# Recognition of a Bordetella pertussis helix-turn-helix protein by a minibinder

The target was a helix-turn-helix domain-containing protein from Bordetella pertussis, possibly represented here by a single domain.

Target sequence: MSQADRLRALMRWRGISSQNQLARISGVPQSTIHRILARGDAYAPTRATLERLARALHTTVPWLSDGMLGTSAALCHELGIKHRFTRPYR

The starting design was a minibinder of 94 residues: SDKLVFNQPIDGGVVITKEIAEEALKESAKEVIEMEAPDDSSEEVKAKFRQMRESISFENGRGTATMSDKKYTYTLTLYREGNNLVAILDRKKN

Folding the sequences together gives this model.
């Protein structure tokens, strides 16, 4: 599942029906949103772009970027399992 | 139907028992639920999602729970796939 698939799914889940609507609520240019949806994982948005989208969509940067839960490291520590957290935003 | 898919990778060098995997899946479920019912949600919304989390039933390493409101029936599915813990939140219009 690509970042485009996740963004598209979450827009449906949050009742956001257009790229222009998401651009207005996030402050991210519509052309940037289009690029994410068109190129998927071939395009790397900036950290600032992902933070704005995550805030607008009520999700996290790790989830938008990689489909991951943001607490993986804390969870592994709490349960005593070793975990390789591979994609913090940076 | 609409669904959201969440992943939590685990280190492939660690042997994880069934019991540890189920606890990790329950913690993943808690995080998913908190995204949908954050602390500033109404007590009614928070209570419905808490009941869903507390009703998770595991069978053959697969956890499931359901919850309904007026608009939707939600299904939460939890499982391990290799070195990846998966949570799926699905909803269908009533």
């Amino acid at each position: 599942m690509s970042q485009a698939d996740r963004l598209r799914a979450l827009m449906r889940w949050r009742g956001i029906s257009s790229q222009n609507q998401l651009a207005r609520i996030s402050g991210v240019p519509q052309s940037t949103i289009h690029r994410i949806l068109a190129r998927g994982d071939a395009y790397a948005p900036t950290r600032a772009t992902l933070e704005r989208l995550a805030r607008a969509l009520h999700t996290t940067v790790p989830w938008l970027s990689d489909g991951m839960l943001g607490t993986s490291a804390a969870l592994c520590h709490e349960l005593g399992i070793k975990h390789r957290f591979t994609r913090p935003y940076r | 139907s609409d669904k959201l898919v969440f992943n939590q990778p685990i280190d492939g060098g660690v042997v994880i028992t069934k019991e540890i995997a189920e606890e990790a899946l329950k913690e993943s479920a808690k995080e998913v639920i908190e995204m949908e019912a954050p602390d500033d949600s109404s007590e009614e919304v928070k209570a419905k999602f808490r009941q869903m989390r507390e009703s998770i039933s595991f069978e053959n390493g697969r956890g499931t729970a359901t919850m309904s409101d007026k608009k939707y029936t939600y299904t939460l599915t939890l499982y391990r796939e290799g070195n990846n813990l998966v949570a799926i939140l699905d909803r269908k219009k009533n």

The site on the target comprised a helical patch formed by A9, L10, W13, R14 and W63, a loop including G67 through S72, and a largely nonpolar stretch around L75, L79 and I81. The binder approached it chiefly with its first strand and first helix. All structures and effects described here were predicted by a structural model and remain unverified by experiment.

Each step introduced one or more mutations into the working design, meaning the best design up to that point. Mutations were carried forward only where stated.

Step 1. V5F enlarged a valine in the binder's first strand that lay against target M1 and made a backbone hydrogen bond to target W63. The model suggested that V5F severely hindered recognition of the target. No reliable binding arrangement emerged, so the cause was uncertain, although the ring may have been too bulky for the space beside M1.

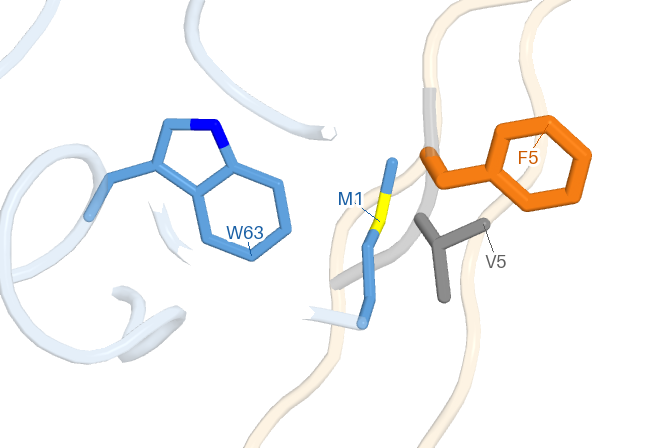
V5F beside target M1 and W63, with the old side chain in gray, the new one in orange and target residues in blue. These views use one predicted model apiece and draw its polar contacts as dashes; only those that persist from model to model count as bonds in the text.

Step 2. R91W replaced an arginine in the binder's fifth strand that rested on target W13 and hydrogen-bonded to its backbone. Given R91W, the binder was expected to bind much worse. It adopted a different orientation, with the tryptophan against target T60, P62 and L69. The arginine had probably helped to fix the binder's position at W13.

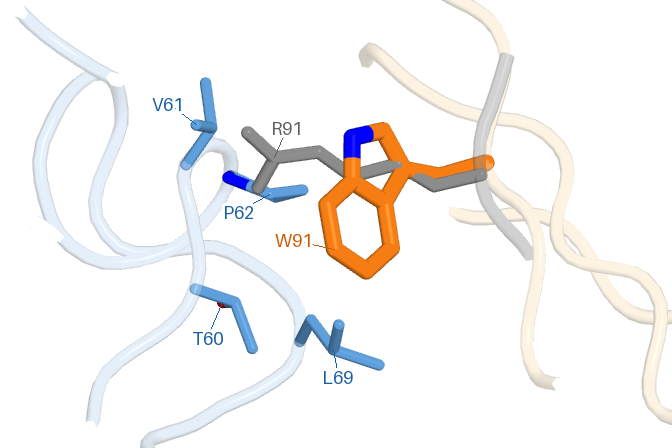
R91W with target T60, V61, P62 and L69.

Step 3. R91L exchanged the same arginine, a partner of target W13, for leucine. When R91L was introduced into the working design, predicted binding was greatly weakened. The model could not place the binder with confidence. Since neither an aromatic nor an aliphatic replacement served, arginine's long reach and hydrogen-bonding tip seemed to matter more than nonpolar surface alone.

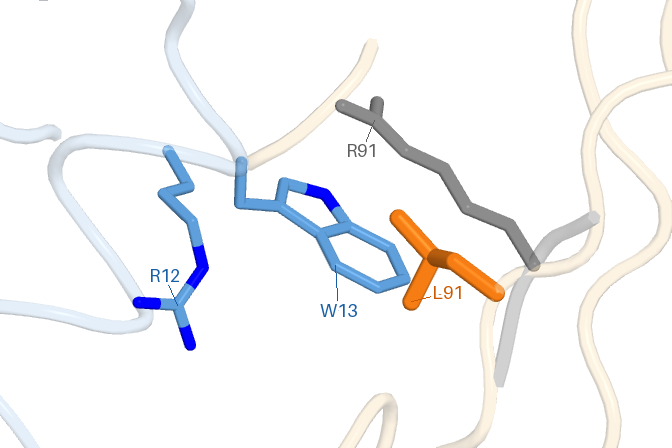
R91L near target R12 and W13.

Step 4. V14W placed a large ring at a binder loop position that had no consistent contact with the target. Put simply, V14W was predicted to make the binder hold less tightly. The tryptophan reached target E78 and L79, but binder N7 lost a hydrogen bond to the backbone of target G67. Accommodating the ring may have disturbed the first strand.

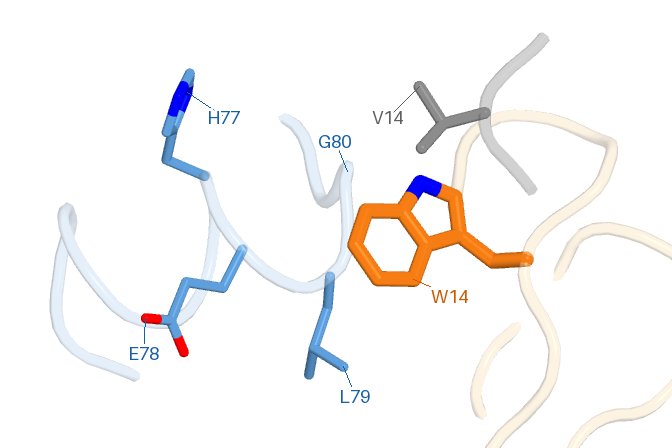
V14W with target H77, E78, L79 and G80.

Step 5. L4V/E36G shortened two binder residues. L4, in the first strand, nestled among target A9, L10, W13 and W63, while E36, in the first helix, leaned on and hydrogen-bonded to target W13 and formed a salt bridge with target R14. The double mutation sharply reduced computed affinity. No dependable complex was obtained. Both changes plausibly loosened the grip around W13, but their effects could not be separated.

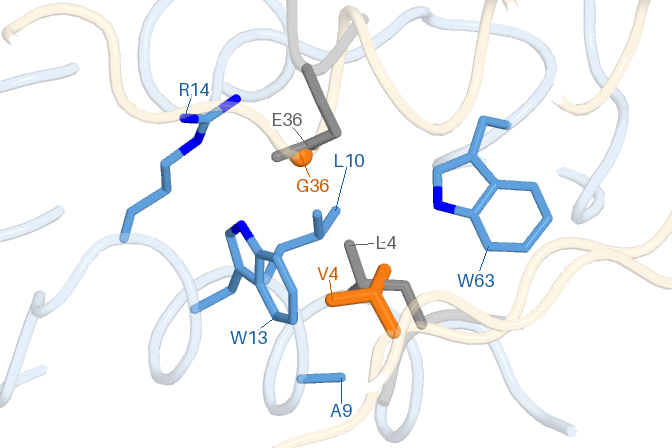
L4V/E36G with target A9, L10, W13, R14 and W63.

Step 6. E27G removed a side chain in the binder's first helix that lay against target L75. The model indicated that E27G strongly impaired recognition. Glycine made no lasting contact, and the binder shifted: its F6 gained target A74 and L75, but its E36 lost target W13 and R14. The glutamate may have braced the helix against the target, and glycine also tends to destabilize helices.

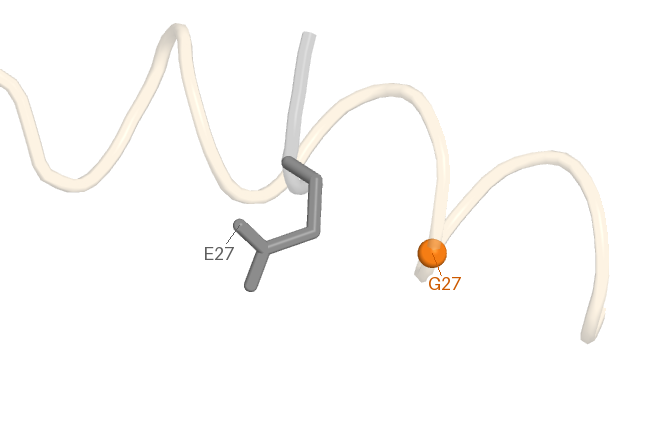
E27G, with no target residue near enough to be drawn.

Step 7. N7D altered a first-strand binder residue that paired, backbone to backbone, with target G67 and L69 and made a further hydrogen bond to the G67 backbone. With N7D, the binder was predicted to bind far worse. Its placement became uncertain. Aspartate cannot donate a side-chain hydrogen bond as asparagine can, and its charge was probably unwelcome near the loop's carbonyl oxygens.

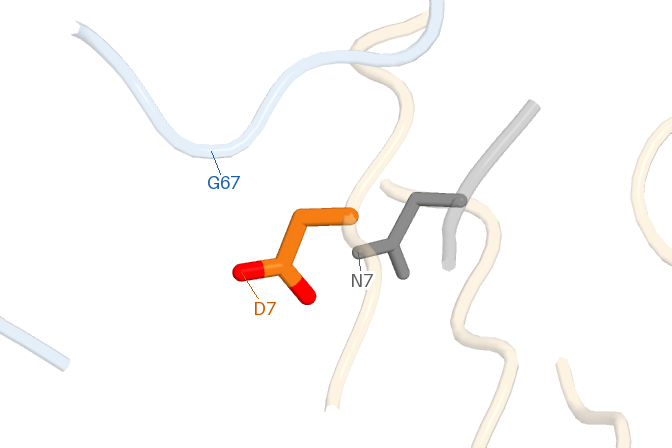
N7D beside target G67.

Step 8. V5S put a small polar residue at the binder position touching target M1 and W63. When V5S was introduced, modelled binding was essentially unchanged, and valine was retained. Serine preserved both the M1 contact and the backbone hydrogen bond to W63, while other contacts were gained and lost. The position apparently relied on its backbone and tolerated either compact side chain.

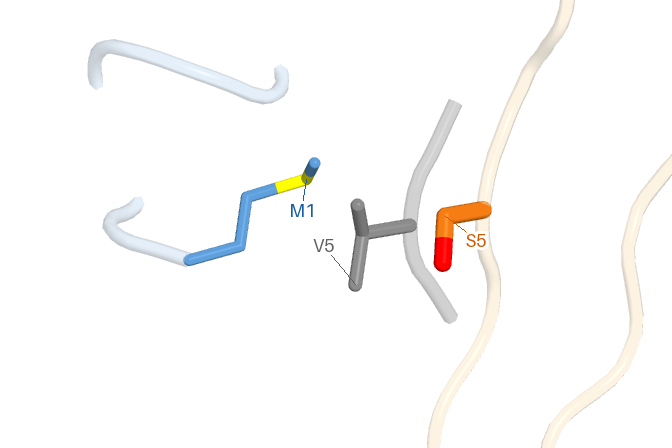
V5S beside target M1.

Step 9. E31N changed a glutamate in the binder's first helix that touched target L69 and hydrogen-bonded to the backbone of target G70. In short, E31N made the binder hold more tightly in the model, and it entered the working design. The asparagine only grazed those residues, but binder D11 and V14 gained target G80 and L79, respectively, and binder E27 bonded to the backbone of target S72. Binder N7 lost a bond to target G67. A shorter, neutral residue perhaps let the neighboring surfaces settle together.

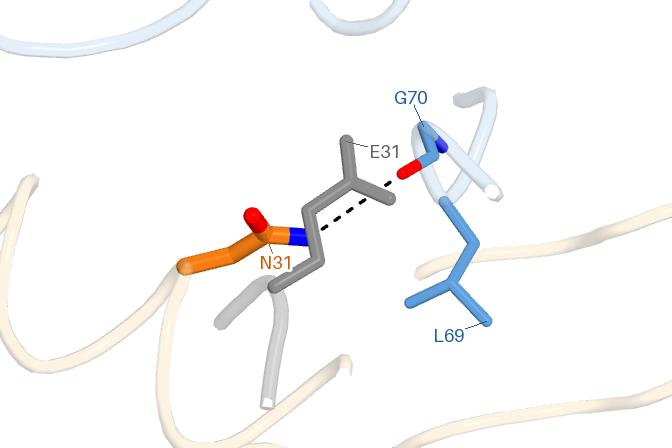
E31N with target L69 and G70.

Step 10. N7S/E34A changed binder N7, still paired with the backbone of target G67 and L69, and binder E34, a helix residue without regular target contact. The pair enhanced predicted affinity and was carried forward. Serine kept only the G67 pairing, and alanine stayed clear of the target, so the contacts did not explain the gain. Serine's small, neutral side chain or alanine's preference for helices could have contributed, but neither was tested alone.

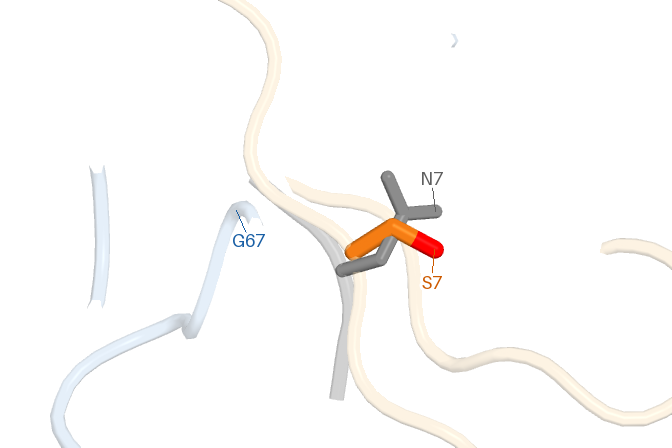
N7S beside target G67.

Step 11. I20T replaced an isoleucine in the binder's first helix that rested against target L79. The model suggested that I20T hindered recognition. Threonine still touched L79, but a smaller, more polar side chain was presumably a poorer partner for leucine.

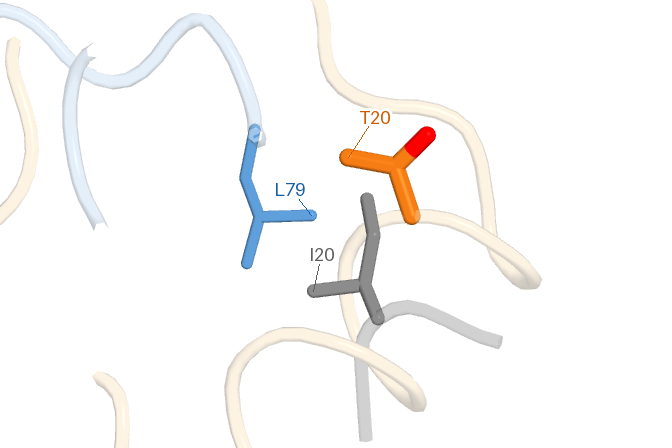
I20T beside target L79.

Step 12. F6Y added a hydroxyl to a ring in the binder's first strand that lay against target W63 and L69. Given F6Y, the binder was expected to bind about as before, and the mutation was not kept. Tyrosine held both contacts, with minor rearrangement elsewhere, suggesting that the shared aromatic ring did the work.

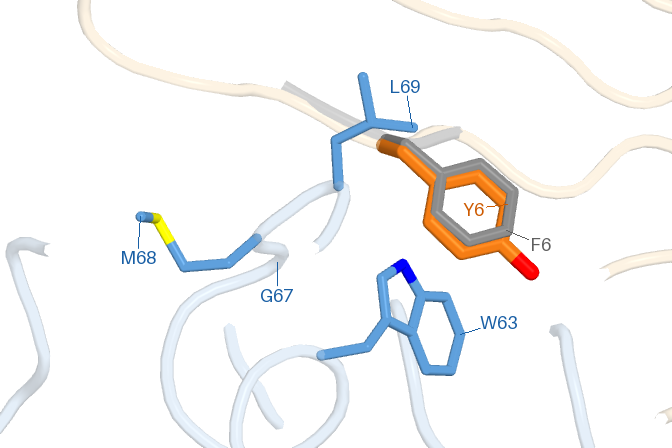
F6Y with target W63, G67, M68 and L69.

Step 13. Q8I replaced a first-strand binder glutamine that contacted target M68 and I81 and hydrogen-bonded to the backbone of target K82. When Q8I was introduced, predicted binding was weakened. The binder shifted, and isoleucine met target L69 instead. Binder D11 gained backbone pairing with target F85, but binder V14 left target L79. Glutamine's amide had probably helped to align the strand.

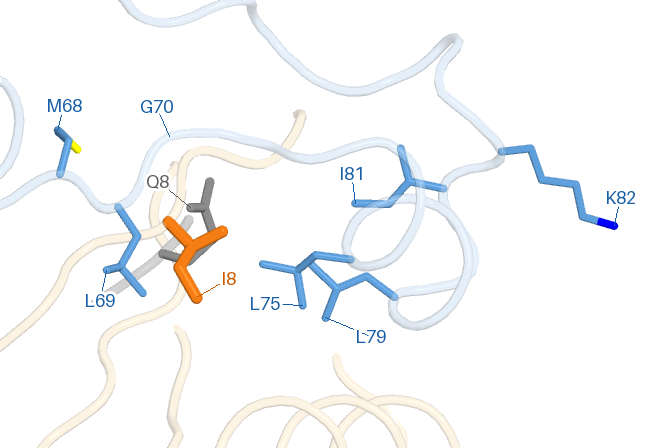
Q8I among target M68, L69, G70, L75, L79, I81 and K82.

Step 14. E23V/E27K changed two glutamates in the binder's first helix: E23 brushed target L75, and E27 lay against target S72 and L75. Put simply, the pair made the modelled binder hold less tightly. Valine reached target E78 and L79, and lysine kept L75 while forming a salt bridge with E78. However, binder Q8 lost target I81 and binder V14 lost L79. These losses may have outweighed the gains, though neither mutation could be singled out.

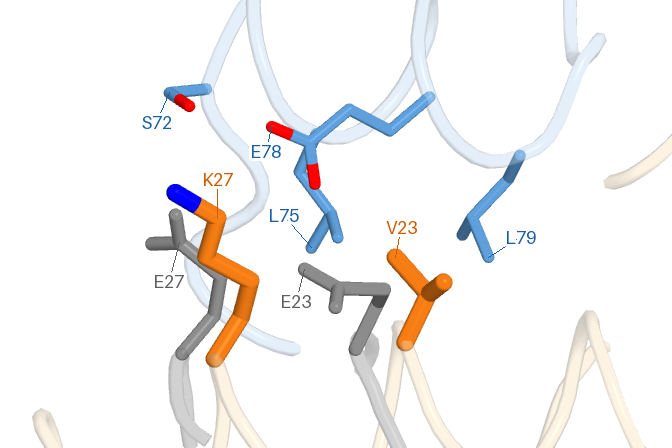
E23V/E27K with target S72, L75, E78 and L79.

Step 15. F6N/I10D made two binder residues polar: F6, which touched target W63 and L69, and loop residue I10, which touched target I81. The combination greatly reduced predicted affinity. No convincing complex remained. The loss of nonpolar partners for these target side chains was a likely cause, with each mutation's share unknown.

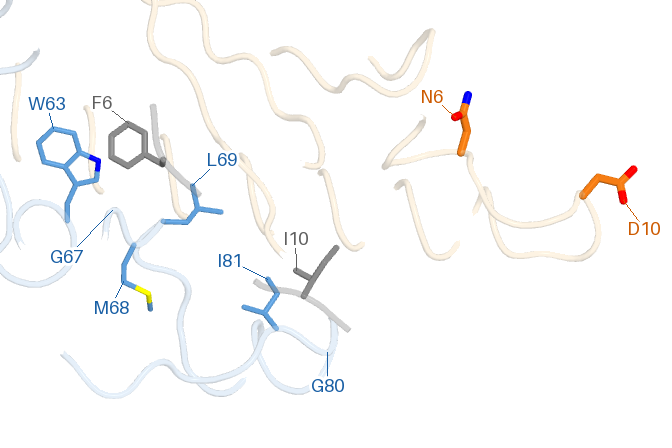
F6N/I10D with target W63, G67, M68, L69, G80 and I81.

Step 16. L89I changed the branching of a residue in the binder's fifth strand that rested on target W13. The model indicated that L89I enhanced recognition, and it joined the working design. Isoleucine scarcely reached W13, but binder Q8 traded target I81 for L79 and gained hydrogen bonds to the backbone of target L69 and G70. Binder I10 and V14 lost their contacts with I81 and L79, respectively. The benefit seemed indirect, perhaps arising because isoleucine suits a strand and reseated the sheet.

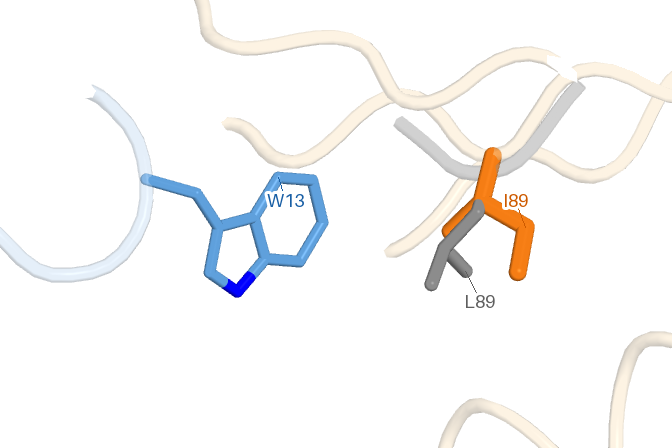
L89I near target W13.

Step 17. I10K/E23W altered binder loop residue I10, now against target L79, and binder helix residue E23, against target L75. With both mutations, the binder was expected to bind much worse. The model found no trustworthy arrangement. A charge beside L79, crowding beside L75, or both could have been responsible.

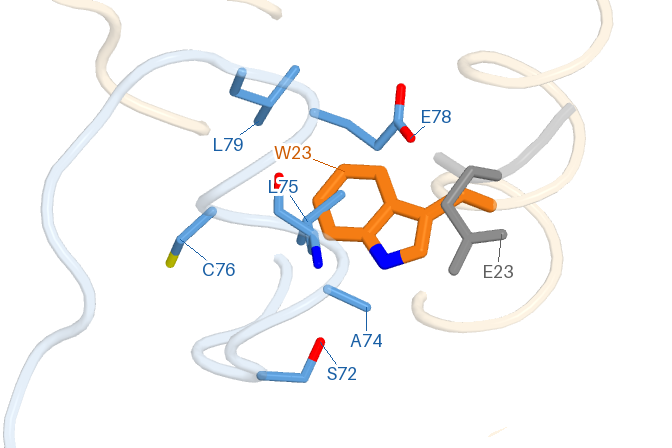
E23W with target S72, A74, L75, C76, E78 and L79.

Step 18. E27D shortened binder E27, which by then lay across target L69, G70 and L75. When E27D was introduced, computed binding was severely weakened. Aspartate hydrogen-bonded to the backbone of target S72 instead, and binder Q8 lost its bonds to L69 and G70. Since the charge was unchanged, side-chain length appeared important, in keeping with the glycine result.

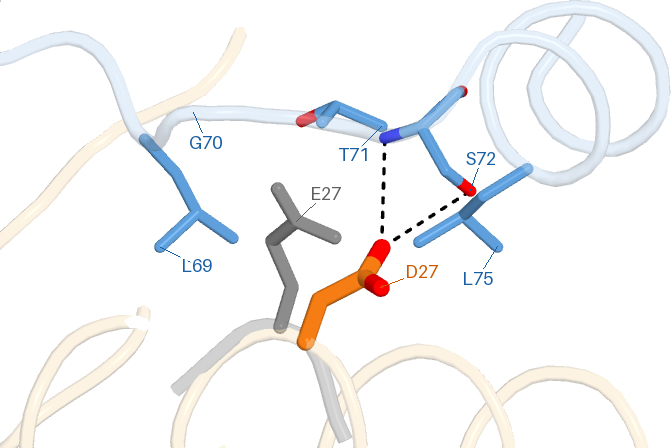
E27D with target L69, G70, T71, S72 and L75.

Step 19. V5L/E27D combined the same shortening with enlargement of binder V5, the partner of target M1 and W63. The double mutation strongly reduced predicted affinity. The binder shifted, leaving leucine only skimming W63 and aspartate without a stable contact. Binder L4 lost W63, and binder Q8 again lost its bonds to the target loop. E27D had been very damaging alone, so the effect of V5L remained unresolved.

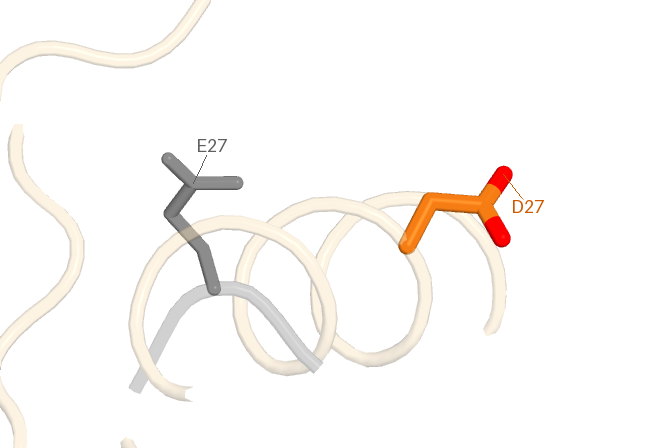
E27D, shown without target residues because none lay close enough.

The best design overall carried N7S/E31N/E34A/L89I. It was predicted to bind far better than the starting design, and its interface was modelled with confidence.

Final sequence: SDKLVFSQPIDGGVVITKEIAEEALKESAKNVIAMEAPDDSSEEVKAKFRQMRESISFENGRGTATMSDKKYTYTLTLYREGNNLVAIIDRKKN

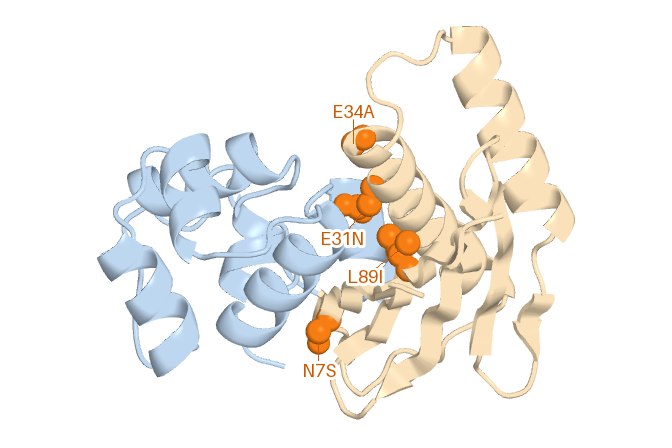
The final complex, with the target in pale blue, the binder in pale orange and the side chains of N7S/E31N/E34A/L89I as orange spheres.

The predictions favored a binder that surrounded target W13 with both nonpolar and hydrogen-bonding groups. Binder L4 filled the patch beside it, R91 bonded to its backbone, and E36 engaged both it and target R14, supported by binder D2, M35 and Y74. At binder position 89, isoleucine was preferred to leucine despite making less direct contact.

Along target W63 and the following loop, the model favored a binder strand with a compact residue at position 5, an aromatic ring at 6, a small neutral residue at 7 and glutamine at 8, with asparagine at helix position 31. Around target L75 and L79, it favored the reach of glutamate at binder position 27, isoleucine at 20 and, less certainly, a nonpolar residue at 10.

The predictions argued against a bulky ring at binder position 5 or 14, a negative charge at 7, a shortened side chain at 27 and a hydrophobic replacement for R91. New contacts were not enough in themselves, since several variants gained them and were still predicted to bind worse.